The starting design is a 65-residue helical minibinder set against a bacterial TNase-like domain-containing protein.

Target sequence: MRKMKQRRLGILLPAVLLWAVMSDPALSQGTHRVERVIDGDTVELKNGERVRLIGINTPETVHPFKSVEFFGKEAGEFTRRLAEGKRVRIVTDVQERDRYGRLLAYVFLEDGTFLNAELLKQGYATVSTHPPNVKYVKLFRKLERQARKKGIGLWGKR

Starting design: SLEEEARRTYRKYKAARAAYYALVYAMDDDDDDDDDAYAIKQAAADVKEDYFHQLEETLERMRRQ

The binder's first and third helices lie across target loops, including the stretch from Glu60 to Phe65. Its short, acidic second helix faces a target helix bearing Arg145, Arg148 and Lys149. All structures and binding outcomes described here are computed, not measured.

## Variant 1

Y20M+L59H versus the starting design: a large predicted advantage to the starting design. Originally, binder Tyr20 hydrogen-bonds to target Thr126 and binder Leu59 rests against target Pro64. Methionine lacks the hydroxyl and histidine is more polar than leucine, but no reliable pose emerges to show which matters.

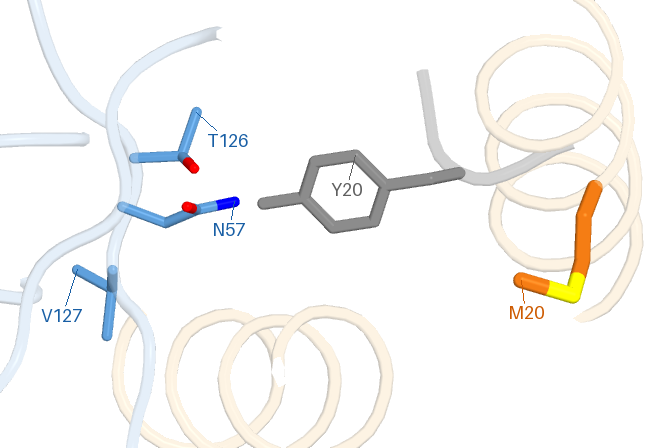
Y20M on the earlier pose near target Asn57, Thr126 and Val127, with the old side chain gray, the new one orange and target residues blue. These views use one predicted model apiece and draw its polar contacts as dashes; some don't hold up in repeat predictions, and the text doesn't count them.

## Variant 2

With Y21P+D50P in the binder, predicted affinity falls sharply. Binder Tyr21 only grazes the target, while Asp50 pairs with target Arg99 and hydrogen-bonds to Tyr100. The variant cannot be placed with confidence. Both prolines fall within helices and probably disrupt their backbone hydrogen bonding.

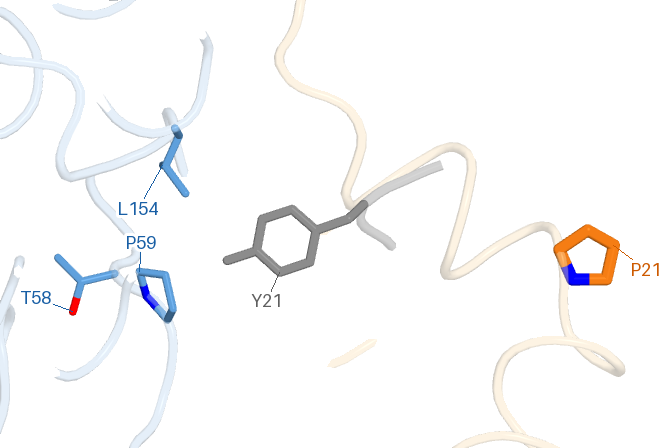
Y21P on the earlier pose, with target Thr58, Pro59 and Leu154.

## Variant 3

When D32Y+A45L is modeled, the complex is greatly stabilized. In the second helix, binder Tyr32 gives up the aspartate's salt bridges to target Arg145 and Arg148 and lies against those residues and Glu144. In the third, Leu45 reaches target Asn57 and Ser128, where alanine made no lasting contact. Both larger side chains plausibly help by burying more surface. This variant becomes the current lead.

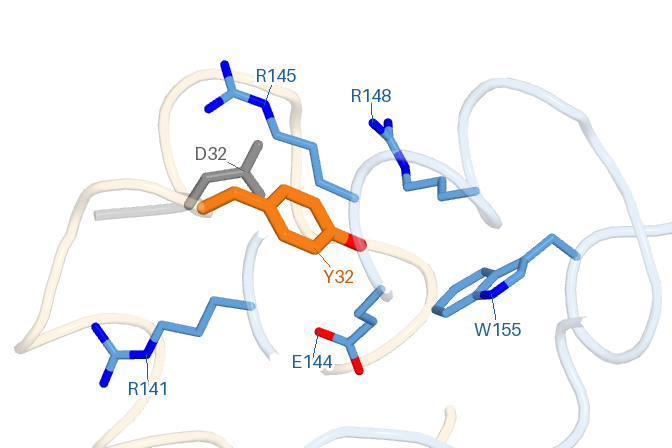
D32Y with target Glu144, Arg145 and Arg148.

## Variant 4

Y25K+K48E is predicted to be strongly affinity-lowering. In the current lead, binder Tyr25 hydrogen-bonds to the backbone of target Leu154 and packs against Trp155 and Arg158, while binder Lys48 pairs with target Glu60 and Glu69. Neither replacement keeps a stable contact, and the pose changes. Each brings a like charge to its former partners, so repulsion may contribute.

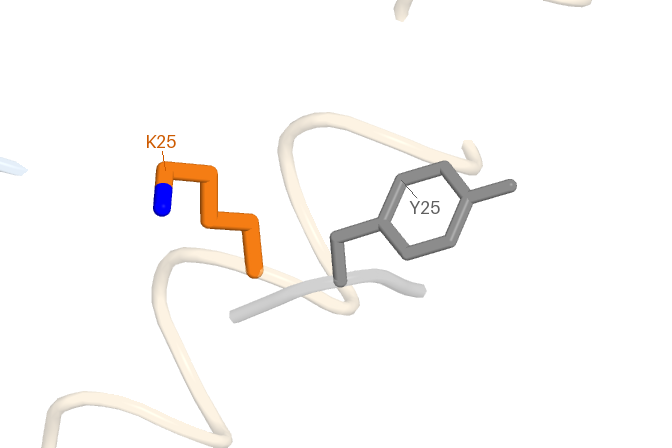
Y25K with the old binder laid onto the new pose and no target residue in drawing range.

## Variant 5

Given M27D+Y32Q, the model expects diminished binding. Binder loop position 27 keeps its hydrogen bond to target Arg148, which is made through the backbone. Gln32, however, only brushes target Arg145, whereas tyrosine covered Glu144, Arg145 and Arg148. Losing that broad ring contact is the likelier cause.

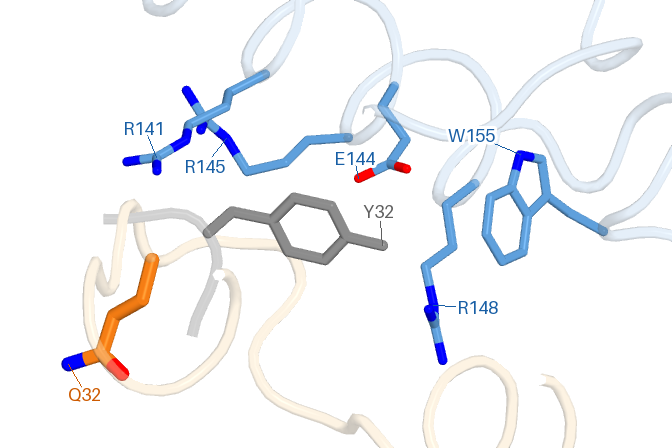
Y32Q with target Glu144, Arg145 and Arg148.

## Variant 6

For Y20G+L59F, predicted affinity drops far below that of the current lead. Binder Phe59 retains the contact with target Pro64 and adds Phe65, but Gly20 loses the hydrogen bond to target Thr126. Glycine also tends to weaken helices, making it the more probable liability.

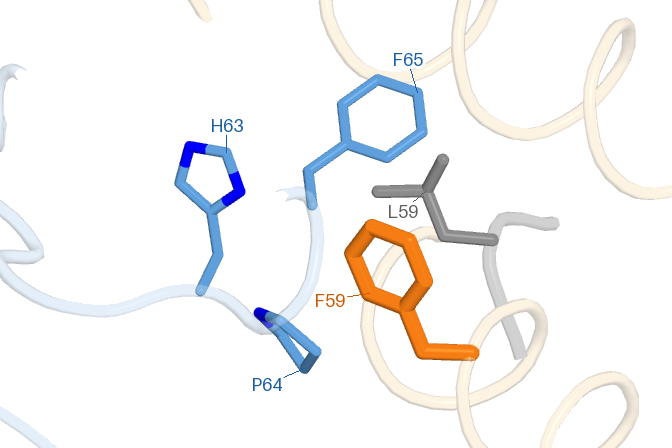
L59F with target His63, Pro64 and Phe65.

## Variant 7

Y10R+L59R versus the current lead: a large computed advantage to the lead. Binder Tyr10 packs against target Val62, Phe65 and Ser67 and hydrogen-bonds to the serine, while Leu59 meets target Pro64. Neither arginine holds a contact, and the binder sits differently. This largely nonpolar patch may be a poor match for the added charge.

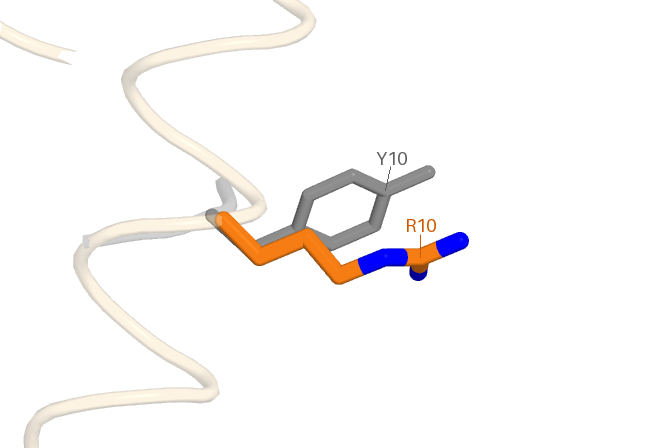
Y10R with the old binder laid onto the new pose and no target residue near enough to draw.

## Variant 8

When D33E+K48Y is introduced, predicted affinity falls steeply. Binder Glu33 preserves the aspartate's salt bridge to target Arg145. Tyr48 still touches target Glu60 but forfeits the lysine's salt bridges to Glu60 and Glu69. Together with variant 4, this suggests that the acidic loop prefers a positive partner.

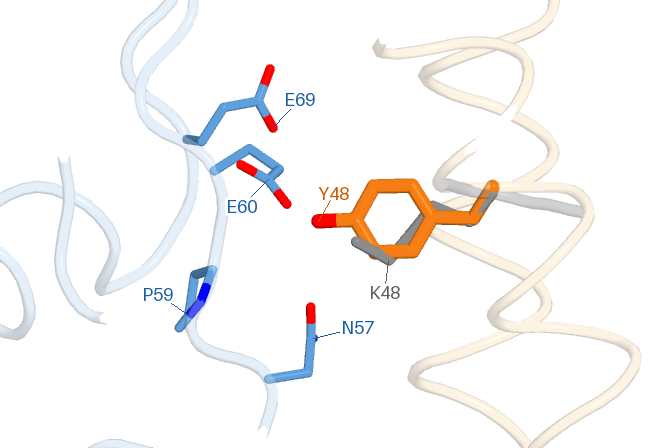
K48Y with target Pro59, Glu60 and Glu69.

## Variant 9

Modeling Y38F+K41R stabilizes the complex. In the third helix, binder Phe38 stays against target Arg141 but loses the tyrosine's Val127 contact and Glu144 hydrogen bond. Binder Tyr32 now hydrogen-bonds to that glutamate. Arg41 keeps the lysine's salt bridge to target Glu144 and also bonds to the Val127 backbone, as its branched guanidinium group allows.

Either replacement could account for the gain. Both join D32Y+A45L in the new current lead.

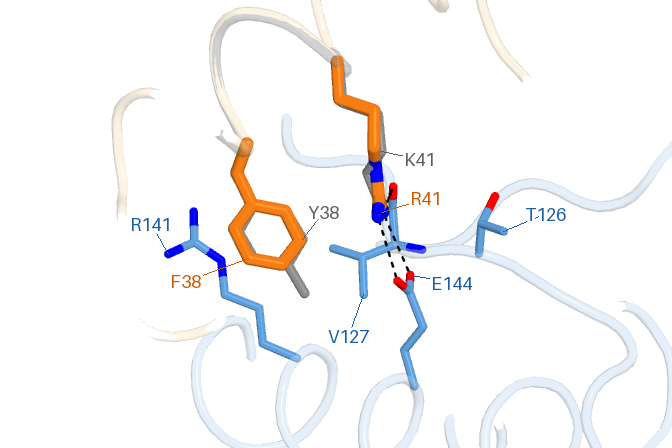
Y38F+K41R with target Val127, Arg141 and Glu144.

## Variant 10

Y20T+Y25Q is classed as strongly affinity-lowering in the prediction. Binder Thr20 no longer reaches target Thr126. Gln25 loses the tyrosine's hydrogen bonds to target Arg148 and Leu154 and its packing against Trp155 and Arg158, and the pose changes. Smaller polar side chains apparently cannot stand in for this pair of rings.

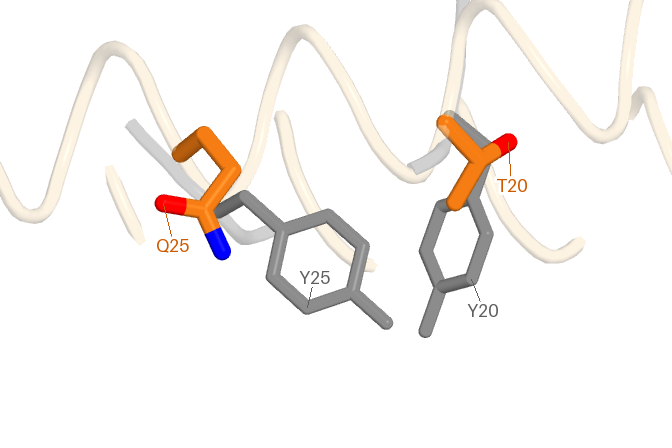
Y20T+Y25Q with the old binder laid onto the new pose and no target residue close enough to show.

## Variant 11

Given D50E+L55Y, expected binding is essentially unaltered. Binder Glu50 reaches a salt bridge with target Arg99, where the shorter aspartate only skimmed Tyr100. Tyr55 loses the leucine's contact with target Pro64. The effects may cancel or both be minor, and neither replacement is kept.

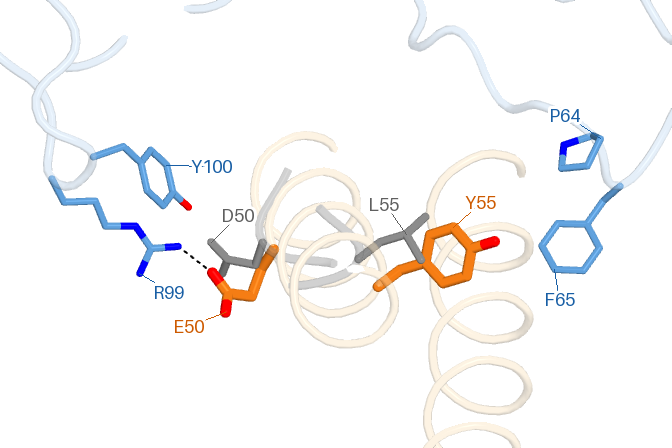
D50E+L55Y with target Pro64, Phe65, Arg99 and Tyr100.

## Variant 12

For R7E+Y32D, computed affinity falls relative to the current lead. Binder position 7 loses only a marginal contact with target Phe65. Asp32 restores salt bridges to target Arg145 and Arg148 but gives up the hydrogen bond to Glu144 and much of the ring's packing. Neighboring binder residues 27 and 29 lose backbone hydrogen bonds as well. As in variant 3, ring coverage seems worth more here than charge pairing.

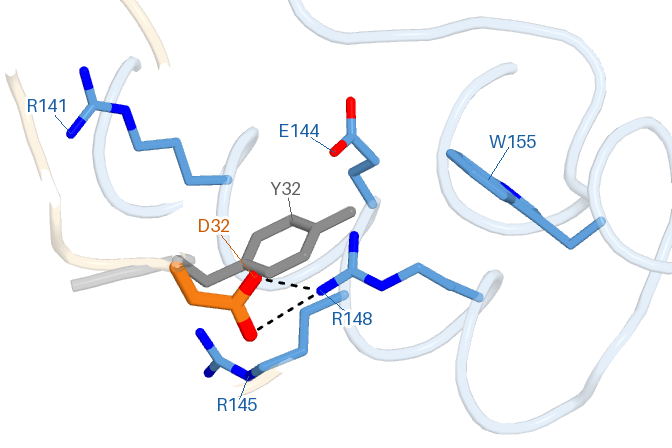
Y32D with target Glu144, Arg145 and Arg148.

## Variant 13

Y20T+F38L versus the current lead: the predicted advantage goes to the lead. Binder Leu38 packs against target Arg141 as phenylalanine does, while Thr20 loses the Thr126 hydrogen bond. Threonine has a hydroxyl but presumably lacks the reach. The milder loss than in variant 10 suggests that Y25Q contributed there.

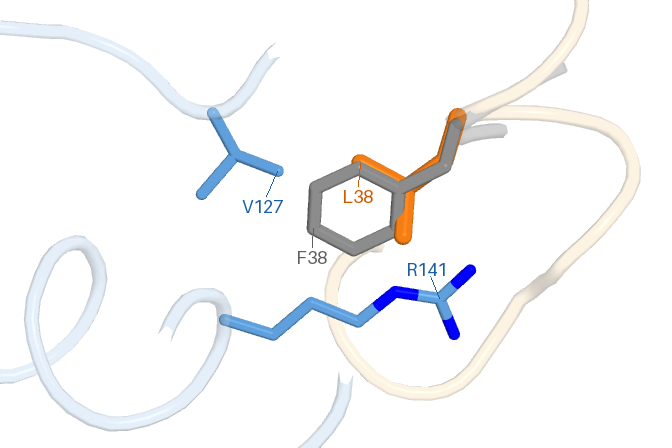
F38L with target Val127 and Arg141.

## Variant 14

With Y20G+F38M in the binder, predicted affinity declines. Binder Met38 touches target Val127 as well as Arg141, but Gly20 has no hold on Thr126. Binder Leu45 also comes away from target Asn57 and Ser128. The missing tyrosine is again a plausible cause, although methionine may share responsibility.

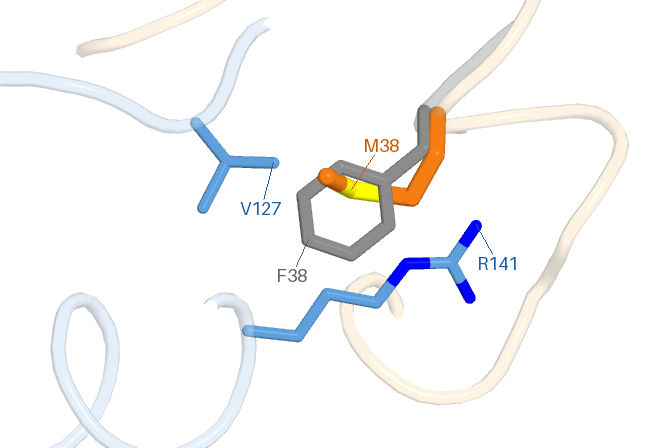
F38M with target Val127 and Arg141.

## Variant 15

When Y10N+L59V is modeled, the complex is about as stable as before. Binder Tyr10 lies against target Pro64 and Phe65, whereas Asn10 keeps Phe65 and hydrogen-bonds to His63. Binder Val59 preserves the leucine's Pro64 contact. Smaller neutral side chains thus appear adequate at this end of the interface. The current lead is retained.

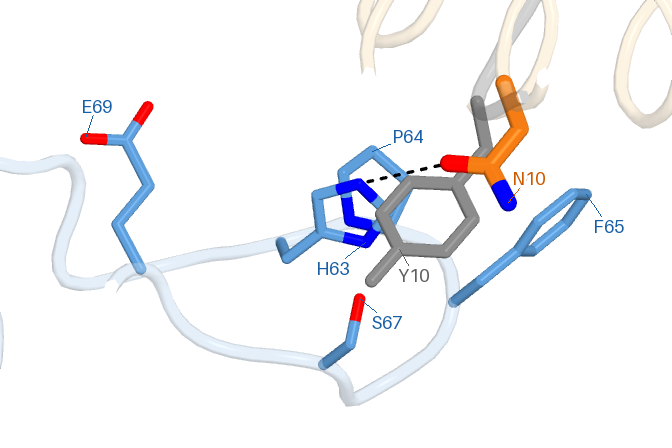
Y10N with target His63, Pro64 and Phe65.

## Variant 16

Y13F+L45S is predicted to be severely affinity-lowering. Binder Phe13 lacks the hydroxyl that bonds to target Glu60, and Ser45 lacks the bulk that leucine sets against target Asn57 and Ser128. No dependable pose is obtained. Variant 15 loses the same Glu60 hydrogen bond without penalty, which points tentatively to position 45.

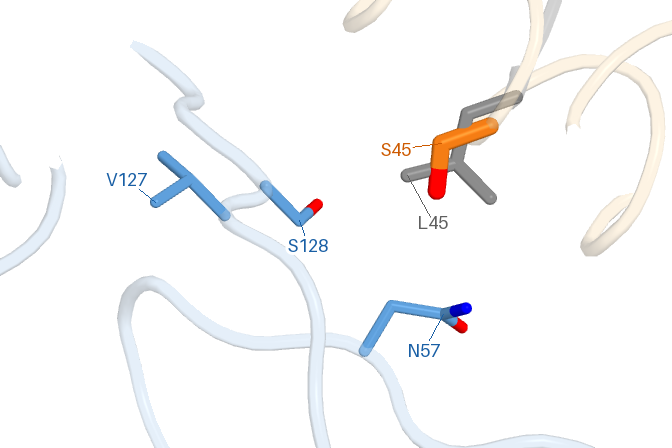
L45S on the earlier pose, with target Asn57, Val127 and Ser128.

## Variant 17

Given Y21R+F38I, the model expects greatly diminished binding. Binder Arg21 loses the tyrosine's faint contact with target Asn57 and Pro59, Ile38 leaves target Arg141, and the pose shifts. These modest contacts do not explain so large a loss. The new charge or isoleucine's branching near the backbone may disturb the fit.

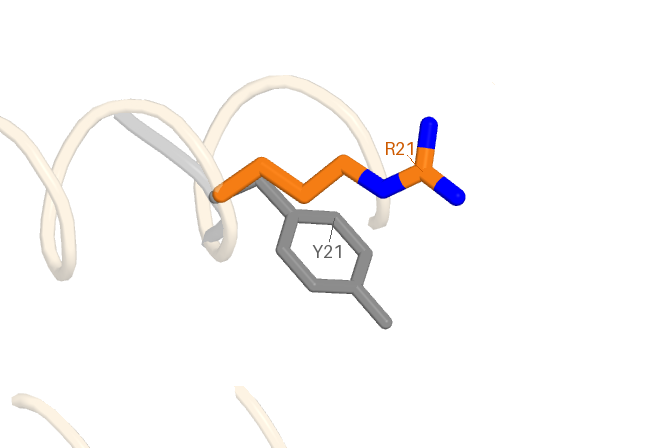
Y21R with the old binder laid onto the new pose and no target residue within drawing distance.

## Variant 18

For Y10F+D35T, predicted affinity stays roughly level. Binder Phe10 remains against target Phe65 and exchanges Pro64 for Val62 and Ser67. Thr35 reduces the aspartate's salt bridge with target Arg141 to a glancing contact. Neither that bridge nor the hydroxyl at position 10 appears essential, and the current lead stands.

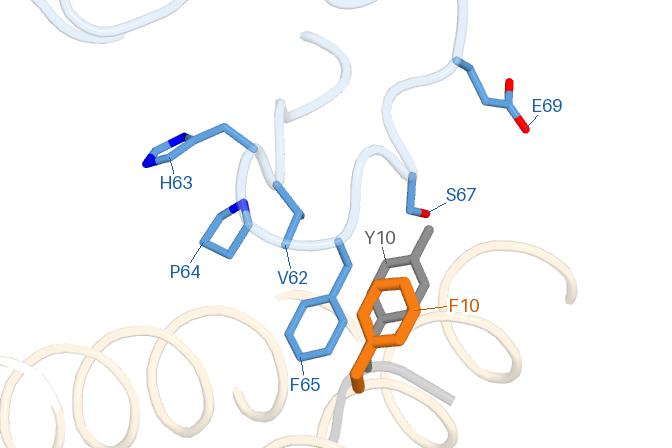
Y10F with target Val62, Pro64, Phe65 and Ser67.

## Variant 19

E49D+L59R versus the current lead: a predicted tie. Binder Asp49, like the glutamate, sits near the like charge of target Glu60. Arg59 keeps the leucine's contact with target Pro64, probably through its aliphatic stem. This tolerance implicates Y10R in variant 7, though that variant was built on an earlier lead. Neither replacement is carried forward.

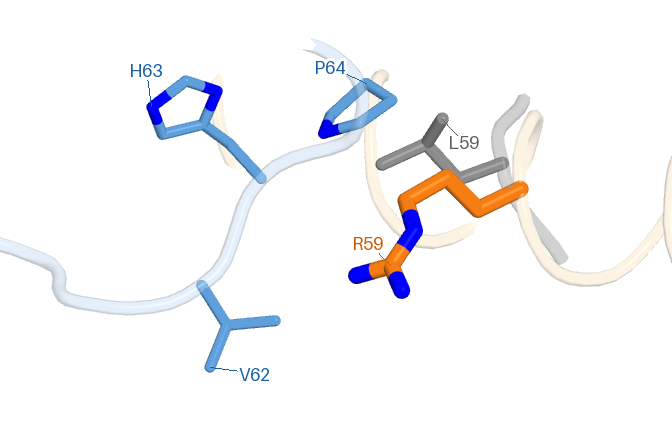
L59R with target Val62, His63 and Pro64.

## Final design and target preferences

The best design is variant 9, which carries D32Y+Y38F+K41R+A45L. It is predicted to bind far better than the starting design, with a confidently modeled interface.

Final sequence: SLEEEARRTYRKYKAARAAYYALVYAMDDDDYDDDDAFAIRQAALDVKEDYFHQLEETLERMRRQ

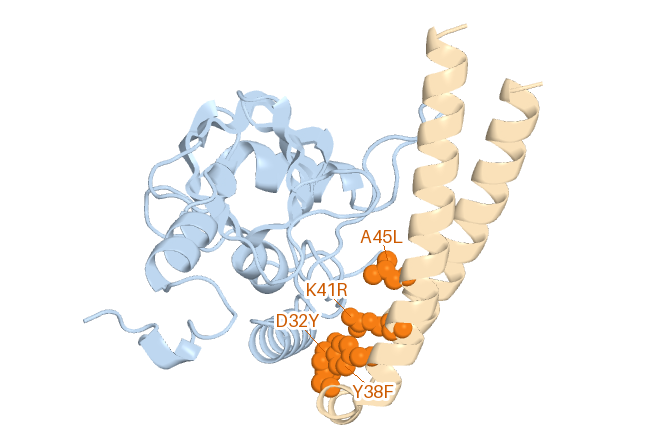
The final complex, with the target pale blue, the binder pale orange and side chains that differ from the start as orange spheres.

Because replacements come in pairs, individual preferences remain inferences. The predictions favor tyrosine at binder position 32, spread across target Glu144, Arg145 and Arg148, and leucine at 45 against target Asn57 and Ser128. They favor Phe38 together with Arg41 around target Val127, Arg141 and Glu144. They also favor retaining binder Tyr20 for target Thr126, Tyr25 for target Leu154 and Trp155, and a positive charge at 48 for target Glu60.

Binder position 59 accepts several side chains, and position 10 accepts neutral ones. The models argue against prolines within the helices, shorter side chains at 20, small polar ones at 45, and loss of the rings at 25 and 32 or the charge at 48. More tentatively, they disfavor arginine at 10 or 21 and isoleucine at 38.